The target is 30S ribosomal protein S18 from Streptomyces: MARRQTTKPLKPRPNPLDTARITYIDYKDTDLLRKFISDRGKIRSRRVTRVTARQQRQLAAAIKNAREMALLPHVGNR

The starting antibody Fv, with heavy (HC) and light (LC) chains each numbered sequentially: VH: QVQLQQSGGGSVKPGGSLKLSCSASGFPVSEYLMSWVRQTPEKRLEWVASMNVKGGTYYPDTVKGRFTISRDTVKNIVYLQMSSLRSEDTAMYYCVRLSVNISYWGQGTTVTVSS VL: DVLLTQTPLSLPVSLGEQASISCRSSQSLVDSNGITYLEWYLQKPGQSPKLLIYKASNRASGVPDRFSGSGSGTDFTLKISRVEAEDLGIYYCFQWNGKWLTFGGGTKLEIK

The predicted pose of the binder on its target:
Amino acid sequence: MARRQTTKPLKPRPNPLDTARITYIDYKDTDLLRKFISDRGKIRSRRVTRVTARQQRQLAAAIKNAREMALLPHVGNR
Amino acid sequence: QVQLQQSGGGSVKPGGSLKLSCSASGFPVSEYLMSWVRQTPEKRLEWVASMNVKGGTYYPDTVKGRFTISRDTVKNIVYLQMSSLRSEDTAMYYCVRLSVNISYWGQGTTVTVSS
Amino acid sequence: DVLLTQTPLSLPVSLGEQASISCRSSQSLVDSNGITYLEWYLQKPGQSPKLLIYKASNRASGVPDRFSGSGSGTDFTLKISRVEAEDLGIYYCFQWNGKWLTFGGGTKLEIK
């Protein structure tokens, strides 16, 4: 008997931006942006963040803009 | 819990100097834009200094060259060094951390510059 | 530099009436993504200023829905639909970026 459905399926990990109903990723919202940046300052991969490809590009653009405006530090040891 | 506790201030004669302190708790001062804003006796709010996350400093022309913002990231304190004080610098001085949907203000420190 | 001009400077009102405060910016406050960065603050007597409205129309946490912000570009309005005694104080419009912060001149809301 193949009871594959009796093992609990892994719940899909929710998209945190959709859960928070965030439609625009604001570069001034550095508290939000920090949730998508690792302890070493790298932008987390989509495998970890579970956001869409479009949202990942928006996050990257917002994080870049926040760094250019000096609202976030640059990557690396400072 | 984010808090900004201010100290310093007082009365000085024109030409004098004062150093204000802003002790932050609940966040590292190096990770946020930190600003000083003053409120004149006429109740106008005026920006006087900012330090960004990279340590860059900005001042309006009214205080440039006389005021210096600095920080001690170990003690988690932001300072405002004020020199060559004028009567128009008389105000309540606030330490401020800005965020997009919330802001944190210290309790205010009075500076009086009079003959 | 961005200049913010508030009108009126003083606004006497009866409790329960609507109040309306205007703020004009010398430059557009809309960024390239269509977001308007204008804030409103209330300073009650004896207190530090408190954020009421951000991004022109969003209420900060804990702000009653009788406060509403509107406008875009250069012309902005704060409305209080039914003024209560706790709403009295000085209102400021405000903008900030990574370099400059600018406040309006303030509007004192007071009882007739």

All structures and binding effects described here come from computation, not experiment.

The first variant, HC Y32V in CDR-H1, is predicted to be neutral. The tyrosine hydrogen-bonds to target D31 and R34 and lies against R34, whereas valine only grazes R34. Those tyrosine contacts appear dispensable, and the starting sequence remains the working design.

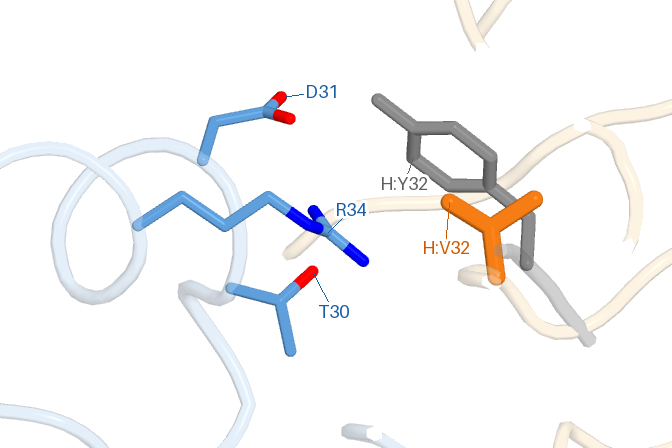
HC Y32V beside target T30, D31 and R34, with the old side chain gray, the new one orange and target residues blue. Each close-up shows one of several predicted models, with close polar atoms joined by dashes; the description keeps to bonds found in a majority of the models.

LC W96F, in CDR-L3, ranks lower. The tryptophan rests against target K28 and hydrogen-bonds to it through the backbone. With phenylalanine the complex cannot be modelled reliably, so any need for the larger ring is only an inference.

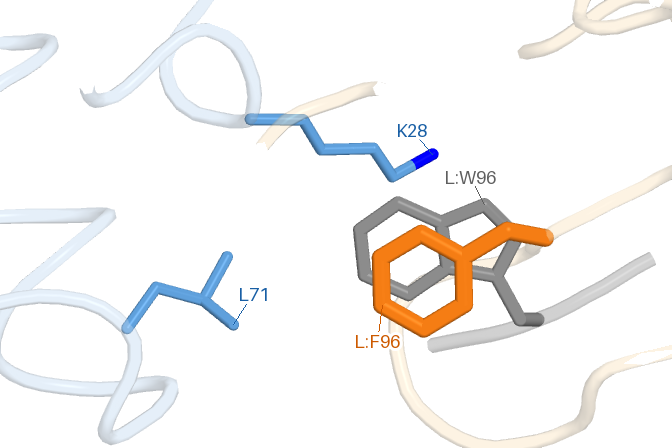
LC W96F with target K28 and L71.

LC Y37D, in CDR-L1, is predicted to bind more tightly. Tyrosine hydrogen-bonds to target D26 and lies along the D26, Y27 and K28 loop. Aspartate instead forms a salt bridge with K28, while LC K55 settles against D26. These gains plausibly outweigh placing a negative charge near D26, and the change enters the working design.

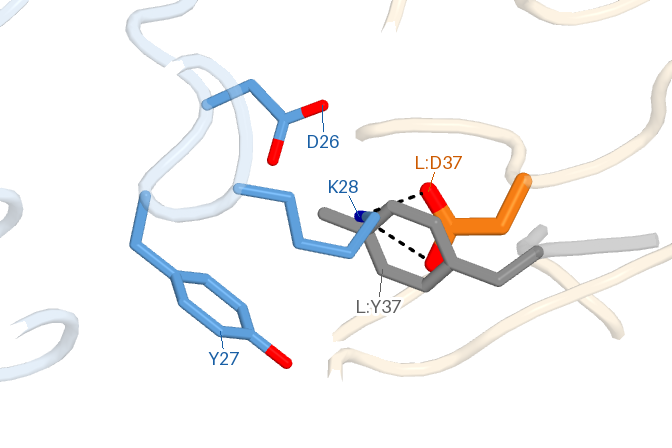
LC Y37D with target D26, Y27 and K28.

HC Y32E is expected to hurt. It removes the tyrosine's hydrogen bond to target D31 and its packing against R34, and yields no dependable pose. Since valine is tolerated here, repulsion from D31 is a likelier cause than loss of the ring.

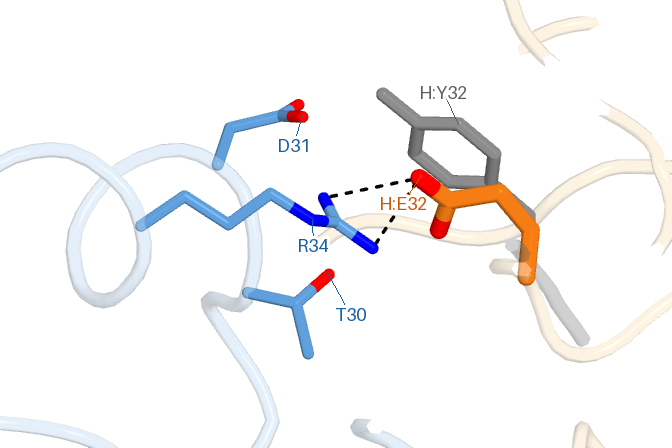
HC Y32E near target T30, D31 and R34.

With HC V100L, in CDR-H3, the modelled interaction gets much stronger. Valine contacts target K28 and D29. Leucine keeps D29, reaches D26 and makes a backbone-to-backbone hydrogen bond with K28, suggesting that the longer side chain seats CDR-H3 better against this loop. Elsewhere, LC N33 gains packing and a hydrogen bond with target Y24, and HC Y32 packs against target D31. The working design now carries HC V100L and LC Y37D.

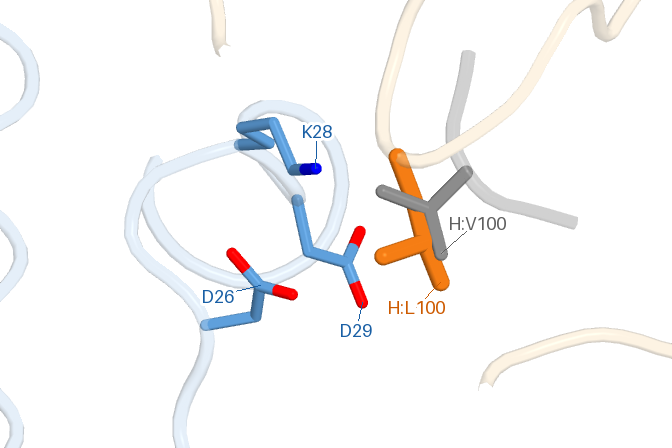
HC V100L with target D26, K28 and D29.

LC K55R, in CDR-L2, leaves the ranking essentially unchanged. Arginine preserves the lysine's salt bridge with target D26 and adds contact with Y24, to no evident benefit. Either positive side chain seems to serve, and lysine stays.

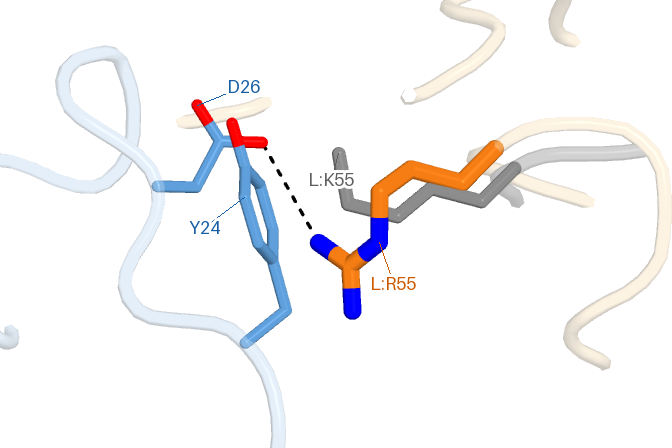
LC K55R with target Y24 and D26.

The variant combining HC L33I/N52D/S99Y with LC I35T is predicted to bind far more weakly. HC positions 33 and 52 still touch target L71 and A70, respectively, and LC T35 adds a hydrogen bond to target Y24. The larger shift is in CDR-H3, where HC S99 hydrogen-bonds to the backbone and side chains of target T30 and D31. Tyrosine trades that network for a bond to D29 and packing on D29 and D31, and HC R97 loses its salt bridge with D31. That makes S99Y a suspect, though it is not isolated here.

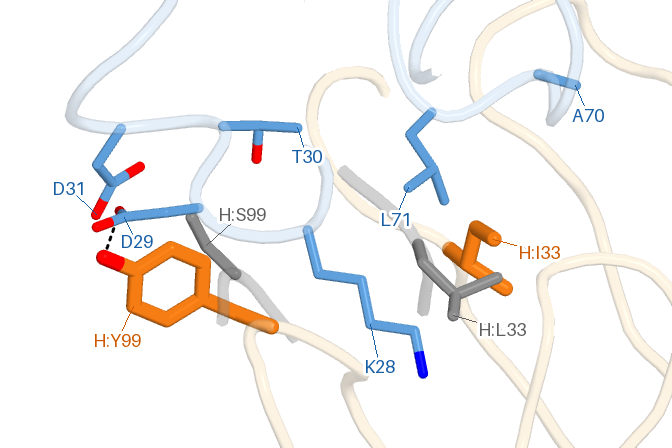
HC S99Y and L33I with target K28, D29, T30, D31, A70 and L71.

For HC Y32N, the predicted effect is neutral. Asparagine keeps the hydrogen bond to target R34 but gives up the tyrosine's packing and its bond to D31. Like valine, it suggests that a smaller uncharged residue suffices. The working design is unchanged.

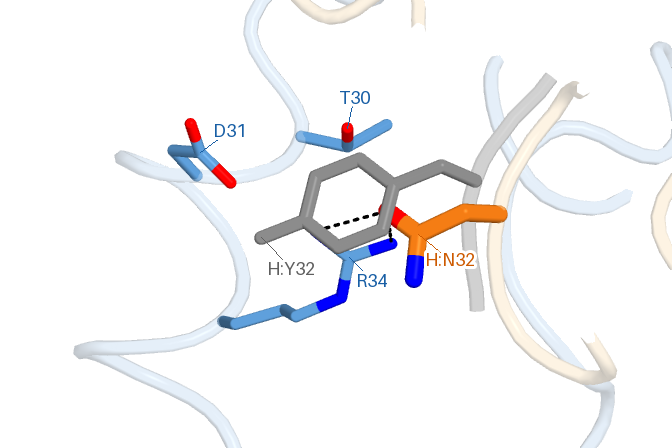
HC Y32N with target T30, D31 and R34.

HC Y32E, now on the background containing HC L100, ranks much lower. Where tyrosine bonds to and packs against target D31 and R34, glutamate again gives no trustworthy structure. It could in principle pair with R34, but the nearby acidic D31 may matter more.

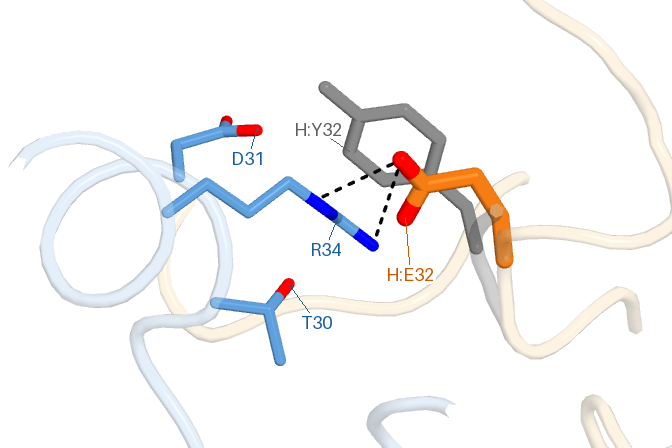
HC Y32E alongside target T30, D31 and R34.

HC R97A/S99K/L100R together with LC D37Q is predicted to be strongly deleterious. The changes remove the HC R97 salt bridge to target D31, the serine at target T30 and D31, the leucine against target D26 and D29, and the LC D37 salt bridge to target K28. No reliable pose emerges, and the blame cannot be apportioned.

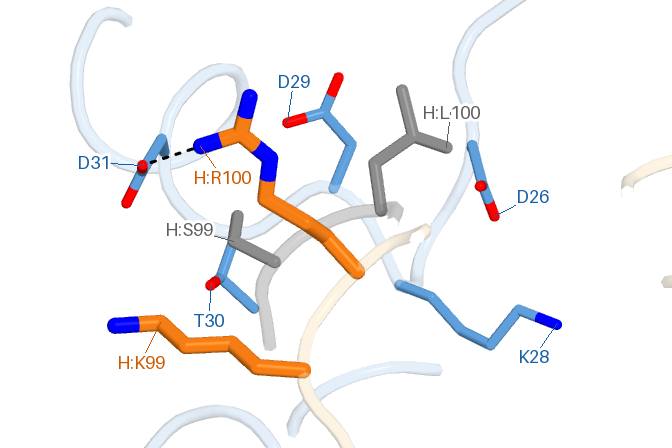
HC L100R and S99K with target D26, K28, D29, T30 and D31.

HC Y32N/N101S/S103N with LC D37Y is expected to help. In CDR-H3, HC N103 gains a hydrogen bond to target D31 that serine did not make, while position 101 has no stable target contact before or after. HC N32 retains the bond to target R34. The restored LC Y37 exchanges the salt bridge with target K28 for packing on D26 and K28 and a hydrogen bond to D26, removing the close approach of like charges. Y32N was neutral alone and tyrosine earlier ranked below aspartate at LC 37, so N103 is a plausible contributor, but only the combination is tested. All of these changes pass into the working design.

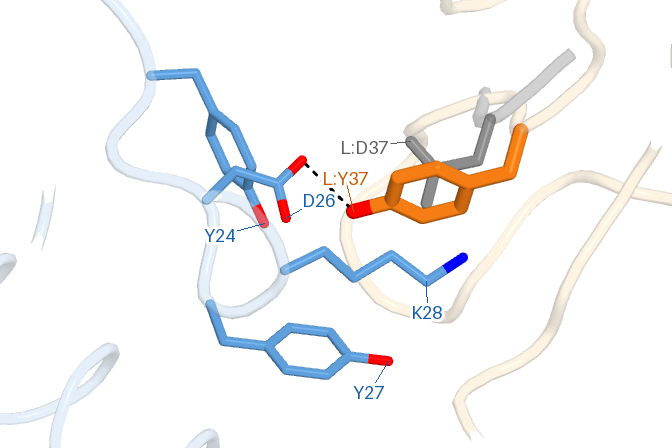
LC D37Y with target Y24, D26, Y27 and K28.

On introducing HC N103K and LC Y37G/W96F/N97E, the modelled interaction gets far weaker. HC K103 loses the bond to target D31, LC G37 loses the tyrosine's hold on target D26 and K28, and LC E97 drops the asparagine's marginal contacts. LC F96 still engages target K28 but lacks the tryptophan's contact with L71. HC L100 also parts from target D26. The losses probably add up, though only W96F has ranked lower alone.

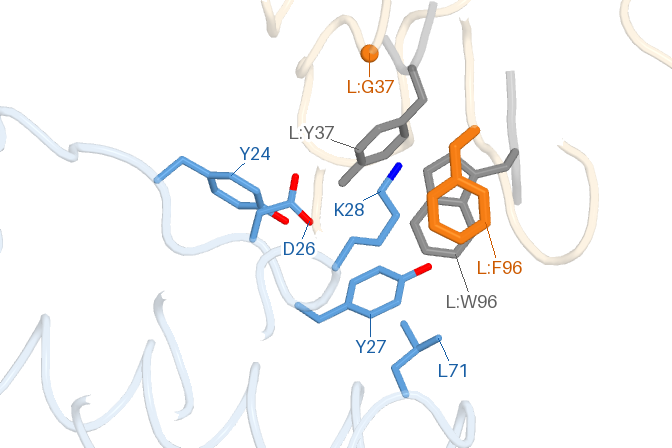
LC W96F and Y37G with target Y24, D26, Y27, K28 and L71.

HC R97L/L98I/S99D plus LC Y37N ranks far lower. HC L98 only brushes target T30, but the other changes replace the arginine paired with target D31, the serine bonded to T30 and D31, and the tyrosine covering D26 and K28. The resulting pose is too uncertain to interpret. Removing a positive charge and adding a negative one beside D31 is one possible cause.

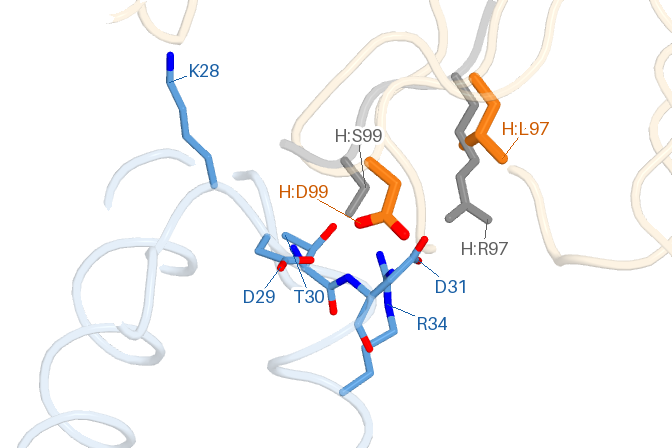
HC S99D and R97L, laid onto the earlier design's pose, with target K28, D29, T30, D31 and R34.

HC S99Q is expected to hurt considerably. Glutamine still hydrogen-bonds to target T30 and D31, but serine's bond to the T30 backbone disappears, as does the bond from HC N103 to target D31. Polarity alone is apparently insufficient, and the longer side chain may fit poorly at this helix.

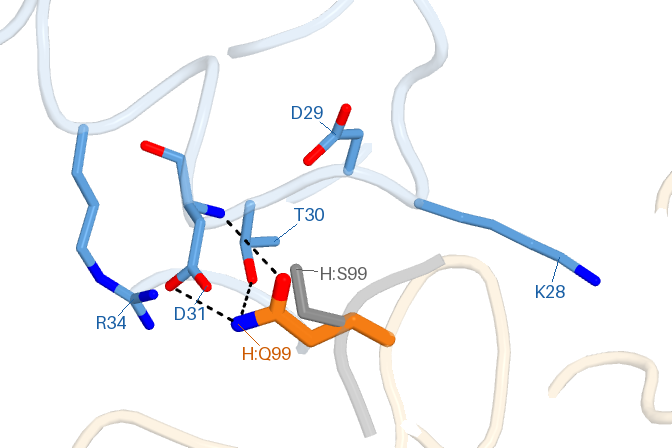
HC S99Q with target K28, D29, T30, D31 and R34.

HC S99L is predicted to bind much more weakly. Leucine lies against target D29, T30 and D31 but has no side-chain group to replace serine's hydrogen bonds, and HC N32 loses its bond to target R34. New contacts elsewhere, including a salt bridge from HC E31 to target R34, do not compensate.

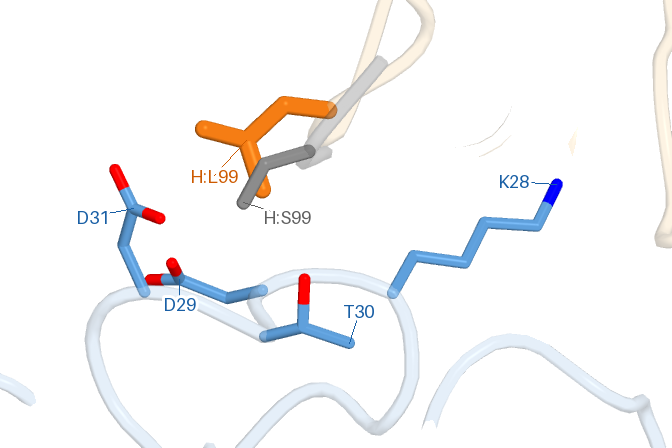
HC S99L with target K28, D29, T30 and D31.

HC S99R is predicted to be highly deleterious. Arginine forms a salt bridge with target D31, but abandons serine's hydrogen bonds and brings its charge close to target R34. HC L33 and L100 also lose contact with target L71 and D26, respectively. Together with glutamine and leucine, it suggests that this site needs a small side chain able to bond to the target backbone.

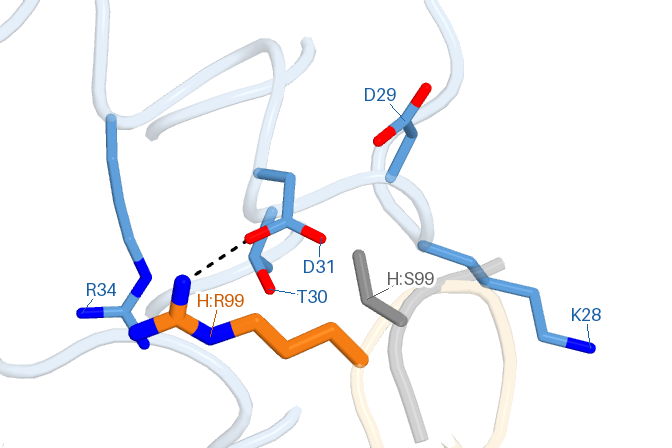
HC S99R with target K28, D29, T30, D31 and R34.

The best design overall carries HC Y32N/V100L/N101S/S103N with the original LC, and ranks far above the start: VH: QVQLQQSGGGSVKPGGSLKLSCSASGFPVSENLMSWVRQTPEKRLEWVASMNVKGGTYYPDTVKGRFTISRDTVKNIVYLQMSSLRSEDTAMYYCVRLSLSINYWGQGTTVTVSS VL: DVLLTQTPLSLPVSLGEQASISCRSSQSLVDSNGITYLEWYLQKPGQSPKLLIYKASNRASGVPDRFSGSGSGTDFTLKISRVEAEDLGIYYCFQWNGKWLTFGGGTKLEIK

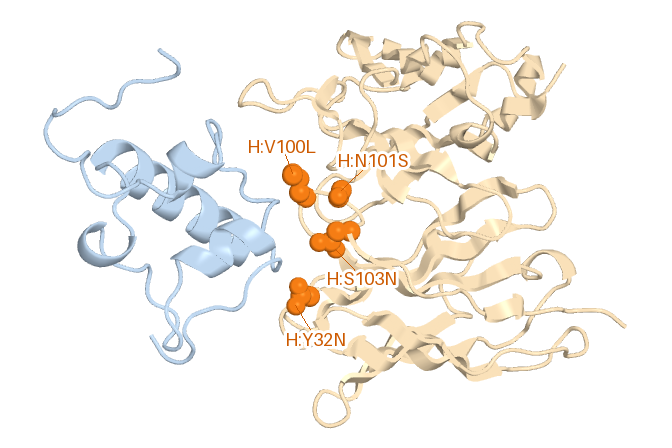
The whole final complex, with the target pale blue, the binder pale orange and side chains that differ from the start as orange spheres.

The predictions favor a binder that grips the target's D26 to D29 loop and the adjoining helix at T30 and D31. The clearest preferences are leucine over valine at HC 100, against the loop, and serine at HC 99, bonding to the helix backbone. Target D31 is also met by positive HC R97 and polar HC N103, although neither is tested alone. HC 32 accepts uncharged residues of varied size.

On the LC, the predictions favor tryptophan at 96 against target K28 and L71, lysine or arginine at 55 opposite target D26, and tyrosine or aspartate at 37, depending on the background. HC V53 contacts target A70 to P73, and LC N33 contacts target Y24, but alternatives there are unexplored. The changes to avoid are larger residues at HC 99, glutamate at HC 32, phenylalanine at LC 96, and combinations that strip the contacts around target K28 and D31.